Target, the cyclin N-terminal domain of the meiosis-specific cyclin crs1 from Schizosaccharomyces pombe: IIEQEKKGLTKISPSILNQNIAYKEKRQQLFSVLYEETVGYVSMDTLCIAISLLDRCFTVKPTIPTTSFKIYAIGCLFIAFKLTSDYSVAKKSFCENLAPSLSTKNLEKYEKIVLALLNFDIY

Starting minibinder, 64 residues: MKFKIYRIKYKKYIFLAIYNLDTKRILFYKRDLEDNSVSSEFYLNGKVKSKKEVIKLIKKVVKQ

In silico complex, binder last:
């Protein structure tokens, strides 16, 4: 069971989410898939930070197309993972378990897209 | 989980240094102002408690 409303990290204004109806409709499913894919490898702190970053991306750029949802989700998750764990150990675990089909270069690209969008204001 | 965030310009770079108060580790992101490229670096053993110590680490990283 996934709780949608947590402390301010995951809360977002309904008016902001209404600017991207596809995201509003798919947000819970996207978070559920991210949780299911990361169970045992990612703490709830990491997931909550990733969700907060992802919601902020859609606040800053409501025009993100559905085809890009996964790119932003993976980028936000990668940043959150680095923030909450020992990166030297966590990078290997992230690549092997959470993004096995993605090259390190693609993970860094997705991360940079999120950082650029948020103008380095990630927490 | 709690963080301290430092945004520091040094030479041609802007550094975003994020110190995790629970794990005592620092994550660095570096933006090159000349070409707008971005890189990330991770610094283990961030025994850093102040902005002055973060600036020292940044200077050491740029020297290398």
């Amino acid at each position: 069971i996934i709780e949608q409303e947590k402390k301010g990290l995951t809360k977002i204004s309904p008016s902001i989410l209404n600017q991207n109806i596809a995201y509003k409709e798919k947000r819970q499913q996207l978070f559920s898939v991210l949780y299911e894919e990361t169970v045992g490898y990612v703490s709830m702190d990491t997931l909550c930070i990733a969700i907060s970053l992802l919601d902020r991306c859609f606040t800053v750029k409501p025009t993100i197309p559905t085809t890009s949802f996964k790119i932003y989700a993976i980028g936000c998750l990668f940043i959150a993972f680095k923030l909450t764990s020992d990166y030297s150990v966590a990078k290997k675990s992230f690549c092997e378990n959470l993004a096995p089909s993605l090259s390190t270069k693609n993970l860094e690209k997705y991360e940079k897209i999120v950082l650029a969008l948020l103008n380095f204001d990630i927490y | 989980m709690k963080f301290k965030i430092y945004r520091i310009k040094y030479k041609k770079y802007i550094f975003l240094a994020i110190y995790n108060l629970d794990t005592k580790r620092i994550l660095f992101y570096k933006r090159d102002l000349e070409d707008n490229s971005v890189s990330s670096e991770f610094y283990l053993n961030g025994k850093v408690k102040s902005k002055k110590e973060v600036i020292k680490l940044i200077k050491k990283v740029v020297k290398q």

The binder's strands lay across a hydrophobic patch formed by the target's Ile49, Leu83, Leu115, Phe120, Ile122 and Tyr123, with Lys82, Glu111 and Lys112 offering polar contacts. All structures and outcomes here come from computational modelling of the interface, not from measurement. Each trial was made on the running best, and its edits were carried forward only where stated.

Trial 1 changed asparagine 36 to glycine, valine 38 to isoleucine, phenylalanine 42 to lysine and lysine 60 to glutamate. The loop valine touched target Lys112 and Phe120, and the phenylalanine grazed Lys82 and Ser85. The set was predicted to be neutral. The isoleucine also reached target Leu115 and Ala116, but the binder shifted and its second strand left Ile122, perhaps cancelling the gain.

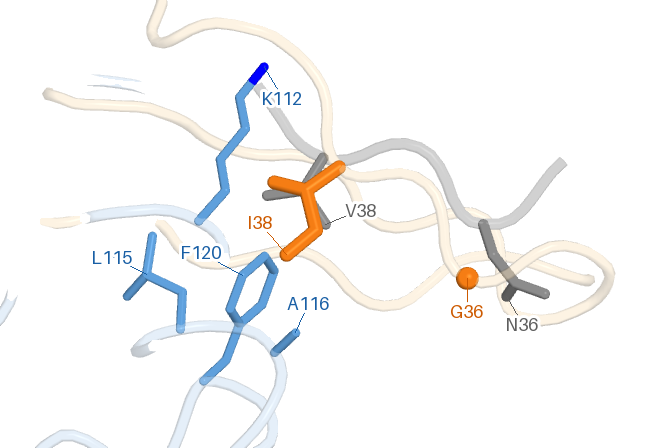
Valine 38 to isoleucine and asparagine 36 to glycine near target Lys112 and Phe120, with old side chains gray, new ones orange and target residues blue. Each close-up shows one of several predicted models, with close polar atoms joined by dashes; the text counts only contacts that most of the models share.

Trial 2 edited positions with no stable contact: threonine 23 to arginine, lysine 24 to asparagine, leucine 44 to valine and asparagine 45 to tyrosine. Predicted affinity held level. The arginine hydrogen-bonded to the backbone of target Thr84, while bonds to Phe120 and Lys112 disappeared.

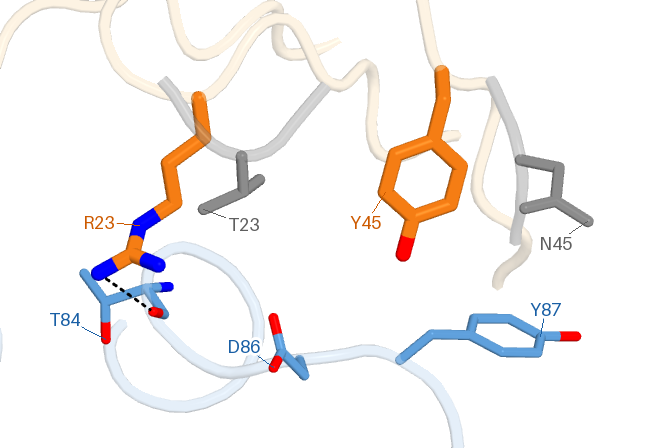
Threonine 23 to arginine and asparagine 45 to tyrosine, with target Thr84 and Tyr87.

Trial 3 changed leucine 16 to phenylalanine and arginine 31 to tryptophan, both against target Phe120, plus phenylalanine 42 to tyrosine. The modelled interaction got weaker. The binder could not be placed reliably, so crowding around Phe120 is only a guess.

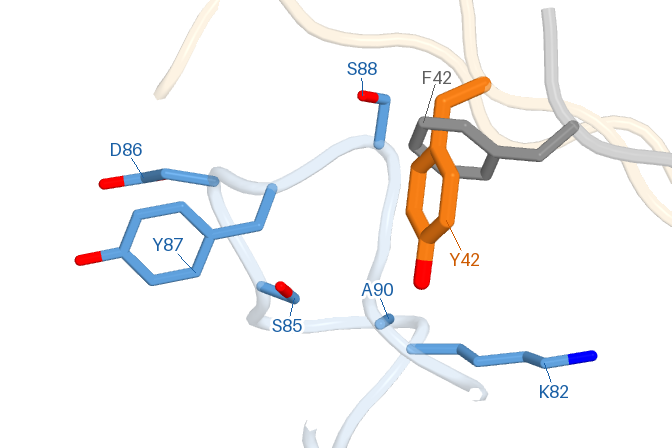
Phenylalanine 42 to tyrosine, with target Lys82, Ser85 and Tyr87.

Trial 4 changed methionine 1 to arginine, asparagine 20 to methionine, tyrosine 29 to methionine and valine 38 to glutamate. The original methionine touched target Thr84, and the others hydrogen-bonded to Leu83, Glu111 and Lys112, respectively. Predicted affinity fell sharply, leaving no dependable placement. Removing side-chain hydrogen bonds while adding charge beside the hydrophobic patch may explain it.

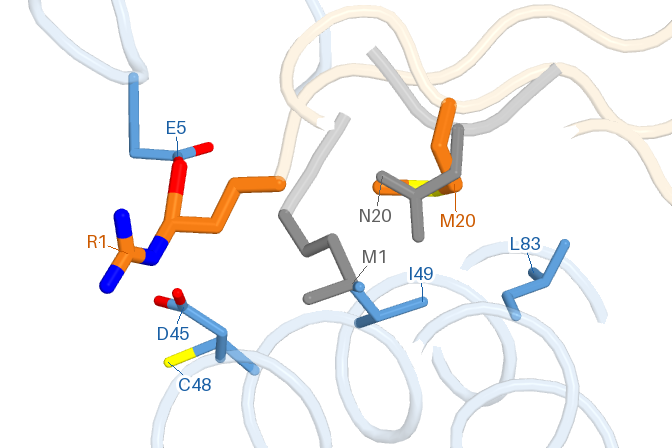
Methionine 1 to arginine and asparagine 20 to methionine, with target Ile49 and Leu83.

Trial 5 combined serine 40 to proline, leucine 44 to valine, and lysines 51 and 52 to glutamate. Only the serine had a steady partner, target Lys82. The combination was predicted to be deleterious. Proline, which has no hydroxyl, lost that hydrogen bond. The binder moved, its new glutamates bonding to target Gln4, probably a poor exchange for lost contacts at Phe120.

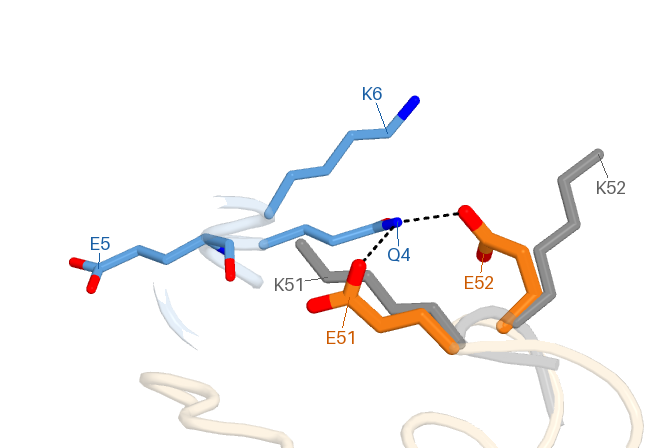
Lysines 51 and 52 to glutamate, with target Gln4.

Trial 6 changed phenylalanine 3 to tyrosine, arginine 31 to valine and leucine 44 to tryptophan. The phenylalanine had rested on target Ile49, Leu83 and Tyr123, the arginine on Phe120. Predicted affinity was about the same. The tyrosine hydrogen-bonded to target Ser52 and Arg56 in a shifted pose, while the valine made no lasting contact, suggesting an even trade.

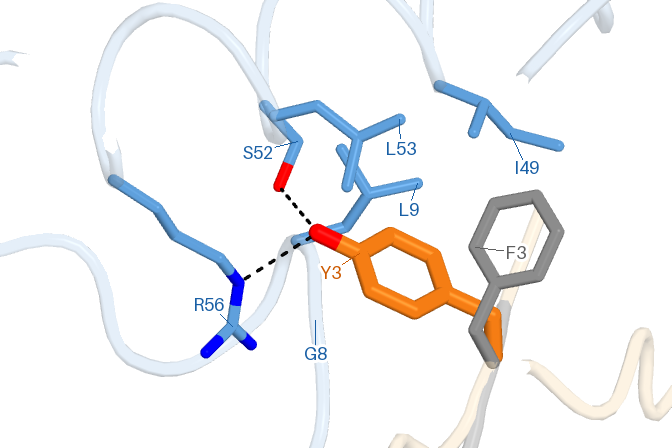
Phenylalanine 3 to tyrosine, with target Ile49, Ser52 and Arg56.

Trial 7 revisited those contacts with phenylalanine 3 to tryptophan and arginine 31 to leucine, adding phenylalanine 42 to valine. The modelled interaction hardly changed in strength. The tryptophan lay along the target from Ile49 to Arg56, the leucine kept Phe120, and the valine met Lys82 and Tyr87. Lost packing at Ile122 and Tyr123 may have offset the additions.

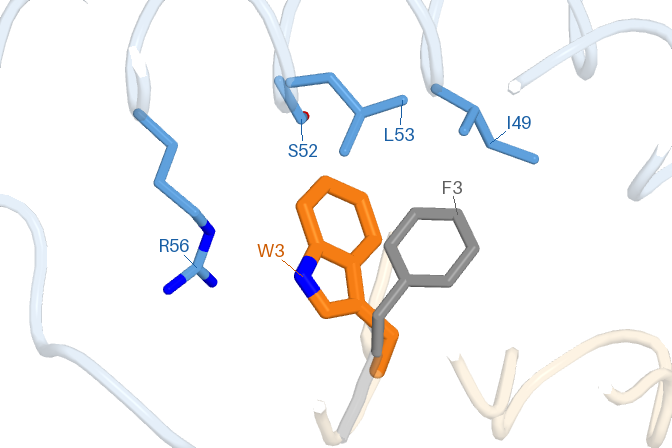
Phenylalanine 3 to tryptophan, with target Ile49, Leu53 and Arg56.

Trial 8 changed leucine 27 to isoleucine and glutamate 41 to leucine. The original leucine, on the third strand, sat against target Lys82 and Leu83, while the glutamate had no steady partner. Predicted affinity fell. Without a trustworthy pose, the contacts cannot say whether altered branching or lost charge mattered.

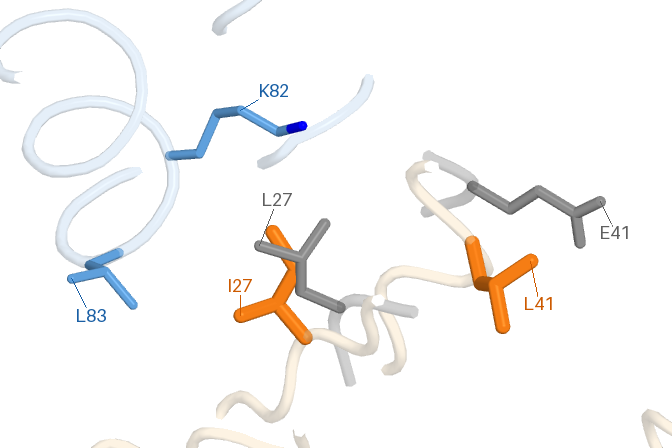
Leucine 27 to isoleucine and glutamate 41 to leucine, with target Lys82 and Leu83.

Trial 9 changed isoleucine 5 to serine, threonine 23 to lysine and tyrosine 43 to threonine. Only the isoleucine, on the first strand, had touched the target, at Tyr123. The edits were predicted to be beneficial and became part of the running best. The serine stayed against Tyr123 and hydrogen-bonded to its backbone, and the lysine brushed Thr84. The new bond may have helped, though no edit was tested alone.

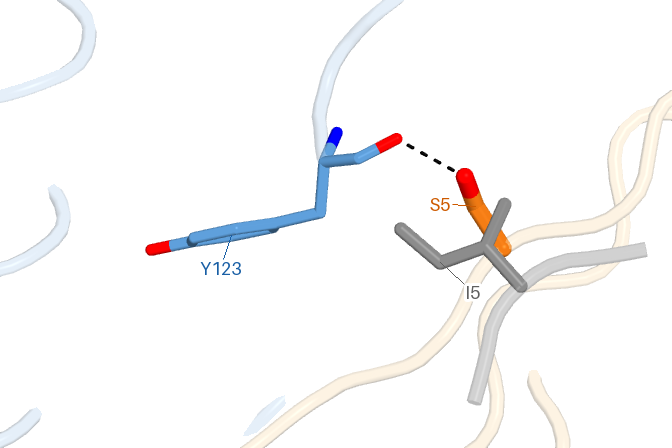
Isoleucine 5 to serine, with target Tyr123.

Trial 10 changed isoleucine 18 to leucine, arginine 25 to leucine, valine 38 to isoleucine and asparagine 45 to tyrosine. Position 18 touched target Leu83 and Ile122, the arginine bonded to the Ser85 backbone, and the valine met Lys112 and Phe120. Predicted affinity rose, and all four edits were kept. Binder Leu25 and Leu27 now leaned on target Tyr87, and binder Ile38 added target Ala116. Broader hydrophobic coverage is a plausible reason, although the edits at 38 and 45 had also appeared in neutral sets.

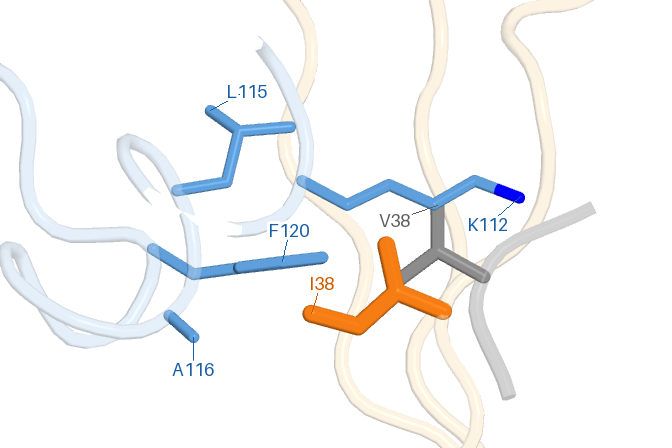
Valine 38 to isoleucine, with target Lys112, Ala116 and Phe120.

Trial 11 changed isoleucine 14 to glutamate, lysine 24 to aspartate and glycine 46 to alanine. Only the isoleucine contacted the target, at Phe120. The modelled interaction probably got weaker. The glutamate remained against that ring, where a charge would be expected to fit less comfortably.

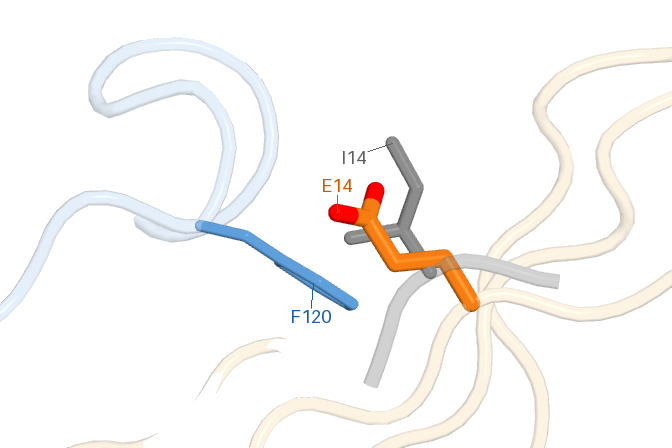
Isoleucine 14 to glutamate, with target Phe120.

Trial 12 changed serines 37 and 39 to glutamate, leucine 44 to isoleucine and serine 50 to threonine. Of these, only serine 39 even grazed the target, at Lys112. The set was predicted to be strongly deleterious. The new residues gained no contacts, and some packing on target Asp121 and Ile122 was lost elsewhere, which does not readily explain so large a drop.

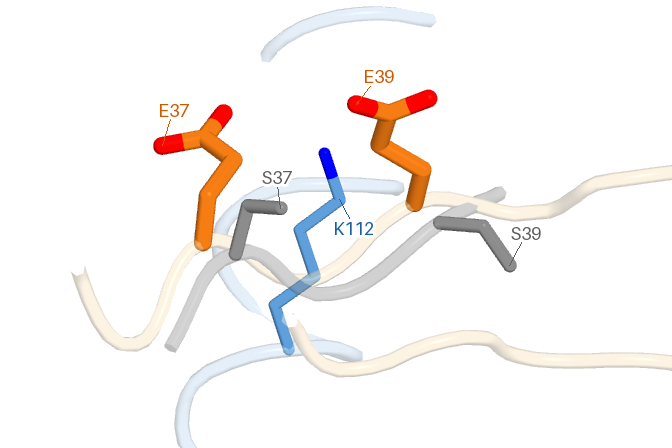
Serines 37 and 39 to glutamate, with target Lys112.

Trial 13 changed leucine 18 to isoleucine, lysine 23 to threonine, glutamate 41 to leucine and lysine 63 to serine. By now lysine 23 lay on target Thr84 and Ser85, and the glutamate formed salt bridges with target Lys82 and Lys91. Predicted affinity dropped. Position 18 kept its partners as the binder shifted, but position 41 disengaged, making the lost charge pairing a likely contributor.

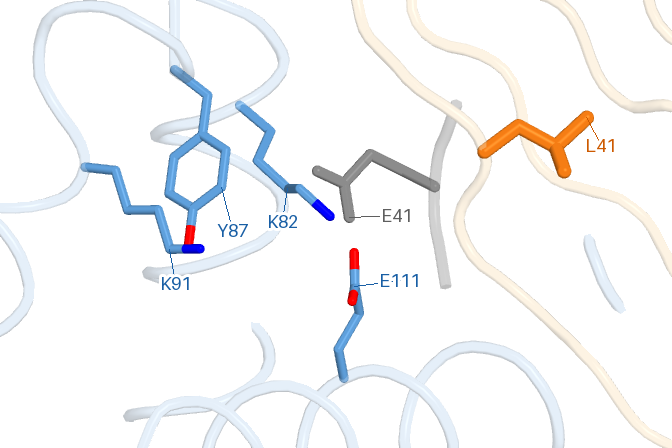
Glutamate 41 to leucine, with target Lys82, Tyr87 and Lys91.

Trial 14 changed methionine 1 to phenylalanine and threonine 43 to valine. The methionine had touched target Asp45, Cys48 and Ile49, and the threonine Tyr87. The modelled interaction got stronger, giving a new running best. The phenylalanine spanned target Asp45, Ile49 and Thr84, while the valine stayed on Tyr87. Either the rigid ring or a less polar neighbour for Tyr87 could be responsible.

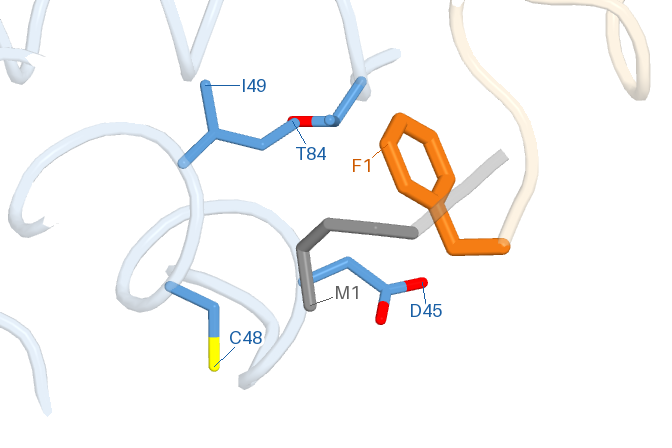
Methionine 1 to phenylalanine, with target Asp45, Ile49 and Thr84.

Trial 15 edited the second strand: leucine 16 to valine and asparagine 20 to threonine. The leucine covered target Phe120 and Ile122, and the asparagine bonded to the Leu83 backbone. Predicted affinity fell steeply, and the binder's position became uncertain. The shorter, branched replacements may have been unable to reach those partners.

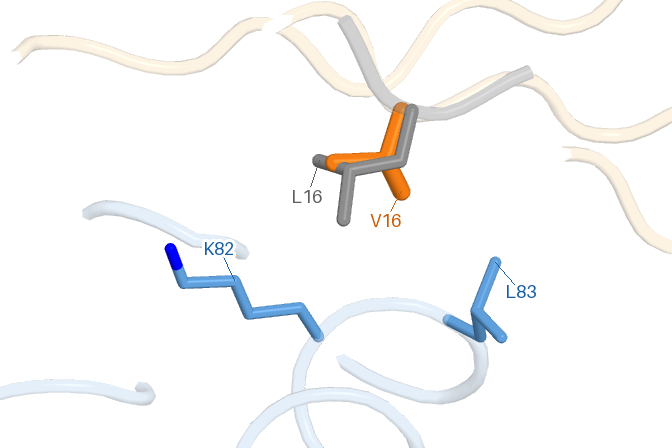
Leucine 16 to valine, with target Lys82 and Leu83.

Trial 16 changed phenylalanine 1 to methionine, isoleucine 14 to valine and isoleucine 38 to phenylalanine. Position 1 had bridged target Ile49 and Thr84, and both isoleucines touched Phe120. The modelled interaction got much weaker. The binder slid toward target Glu5 and Leu9, and positions 14 and 38 both left Phe120, suggesting that side-chain size matters around that ring.

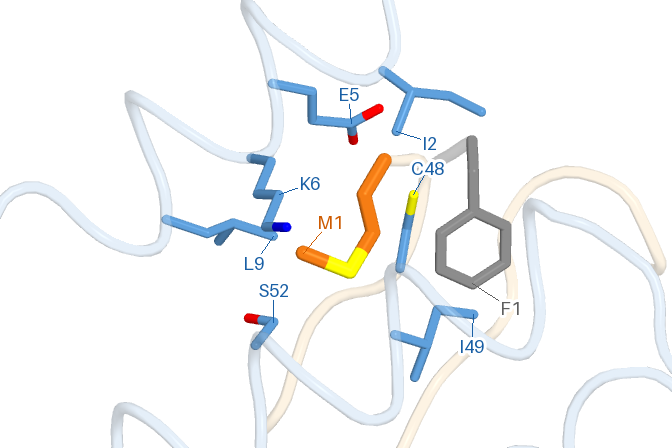
Phenylalanine 1 to methionine, with target Glu5, Leu9 and Ile49.

Trial 17 changed serine 5 to tyrosine and serine 40 to asparagine. The first serine rested on target Tyr123, and the second hydrogen-bonded to Glu108. The pair was predicted to be highly deleterious. The tyrosine reached instead to target Lys6, Leu9 and Arg56, and the asparagine bonded to Lys112. Binder Arg7 lost its packing on target Phe120 and Asp121, possibly because the bulky ring displaced its strand.

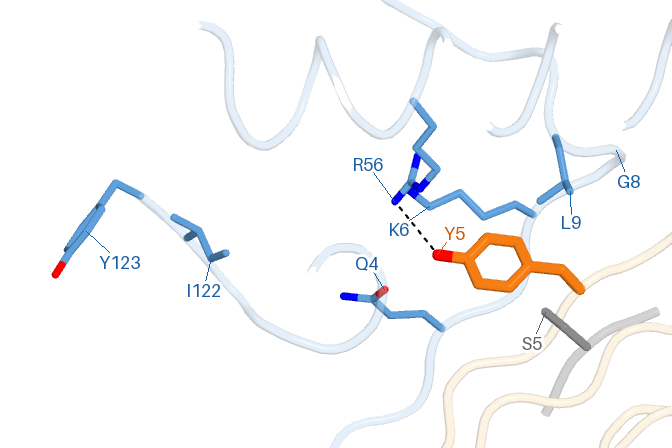
Serine 5 to tyrosine, with target Leu9, Arg56 and Tyr123.

Trial 18 changed lysine 4 to tyrosine and tyrosine 6 to aspartate, neither previously in steady contact. A large fall in predicted affinity followed. The aspartate met target Lys6 as the binder moved, giving up contacts with Asp45, Leu83 and Thr84. Since strand side chains alternate faces, the old residues may have supported the binding strand from behind.

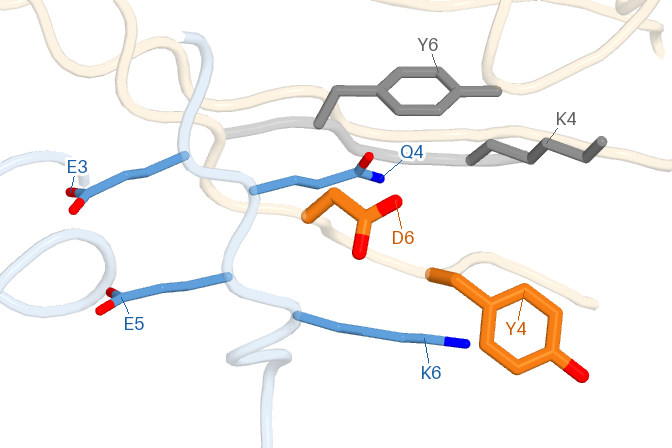
Lysine 4 to tyrosine and tyrosine 6 to aspartate, with target Glu5 and Lys6.

Trial 19 changed phenylalanine 3 to methionine, asparagine 20 to leucine, lysine 23 to glutamine and glutamate 41 to aspartate. The first two held target Leu83, the lysine touched Thr84 and Ser85, and the glutamate paired with Lys82 and Lys91. The modelled interaction weakened greatly. In the altered pose, the methionine went to target Gln4, the leucine to Ile49, and the aspartate found no partner. Every set replacing asparagine 20 fared badly, which suggests, without isolating it, that its hydrogen bond matters.

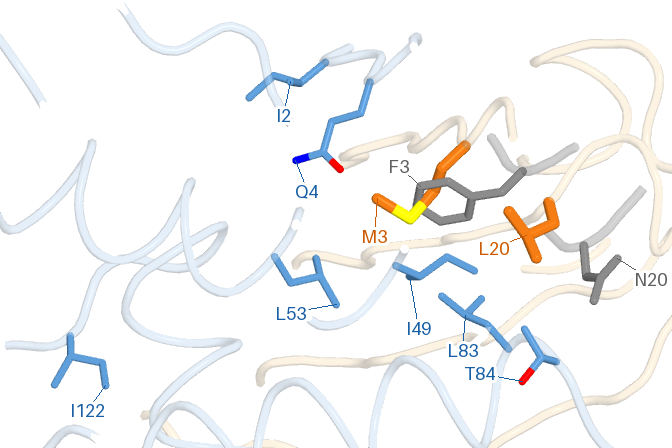
Phenylalanine 3 to methionine and asparagine 20 to leucine, with target Gln4, Ile49 and Leu83.

The best design overall combined the edits of trials 9, 10 and 14. Its interface was confidently modelled, and its predicted binding was far better than the starting design's.

Final sequence: FKFKSYRIKYKKYIFLALYNLDKKLILFYKRDLEDNSISSEFVLYGKVKSKKEVIKLIKKVVKQ

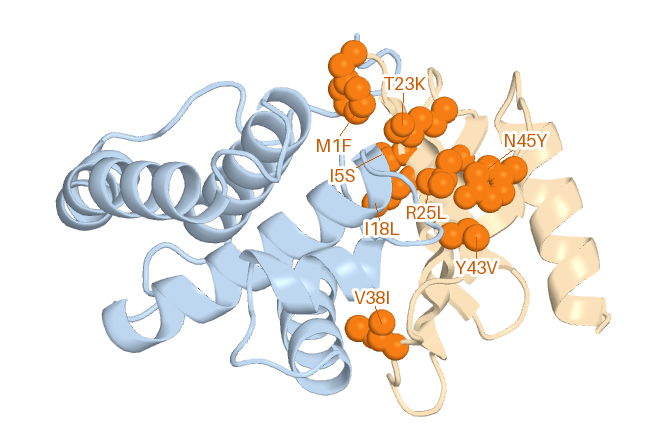
The final complex, with the target pale blue, the binder pale orange and side chains that differ from the start as orange spheres.

The predictions favor a sheet with a closely fitted hydrophobic face. Binder Ile14, Leu16, Tyr29 and Ile38 surround target Phe120, while binder Phe3, Leu18 and Leu27 cover target Leu83. At the edges, they favor a ring at position 1 against target Ile49 and Thr84, aliphatic residues at 25 and 43 against Tyr87, and a small residue at 5 beside Tyr123.

The favored polar contacts run from binder Arg7 to target Asn119, binder Asn20 to the target Leu83 backbone, binder Tyr29 to target Lys82 and Glu111, and binder Glu41 to target Lys82 and Lys91. Because edits came in groups, individual preferences remain inferences. With that caution, the predictions argue against replacing positions 20 or 41, putting acidic residues at 14 or in the 37–39 loop, resizing leucine 16, and trading contacts around target Phe120 and Leu83 for new ones near the target's N-terminus.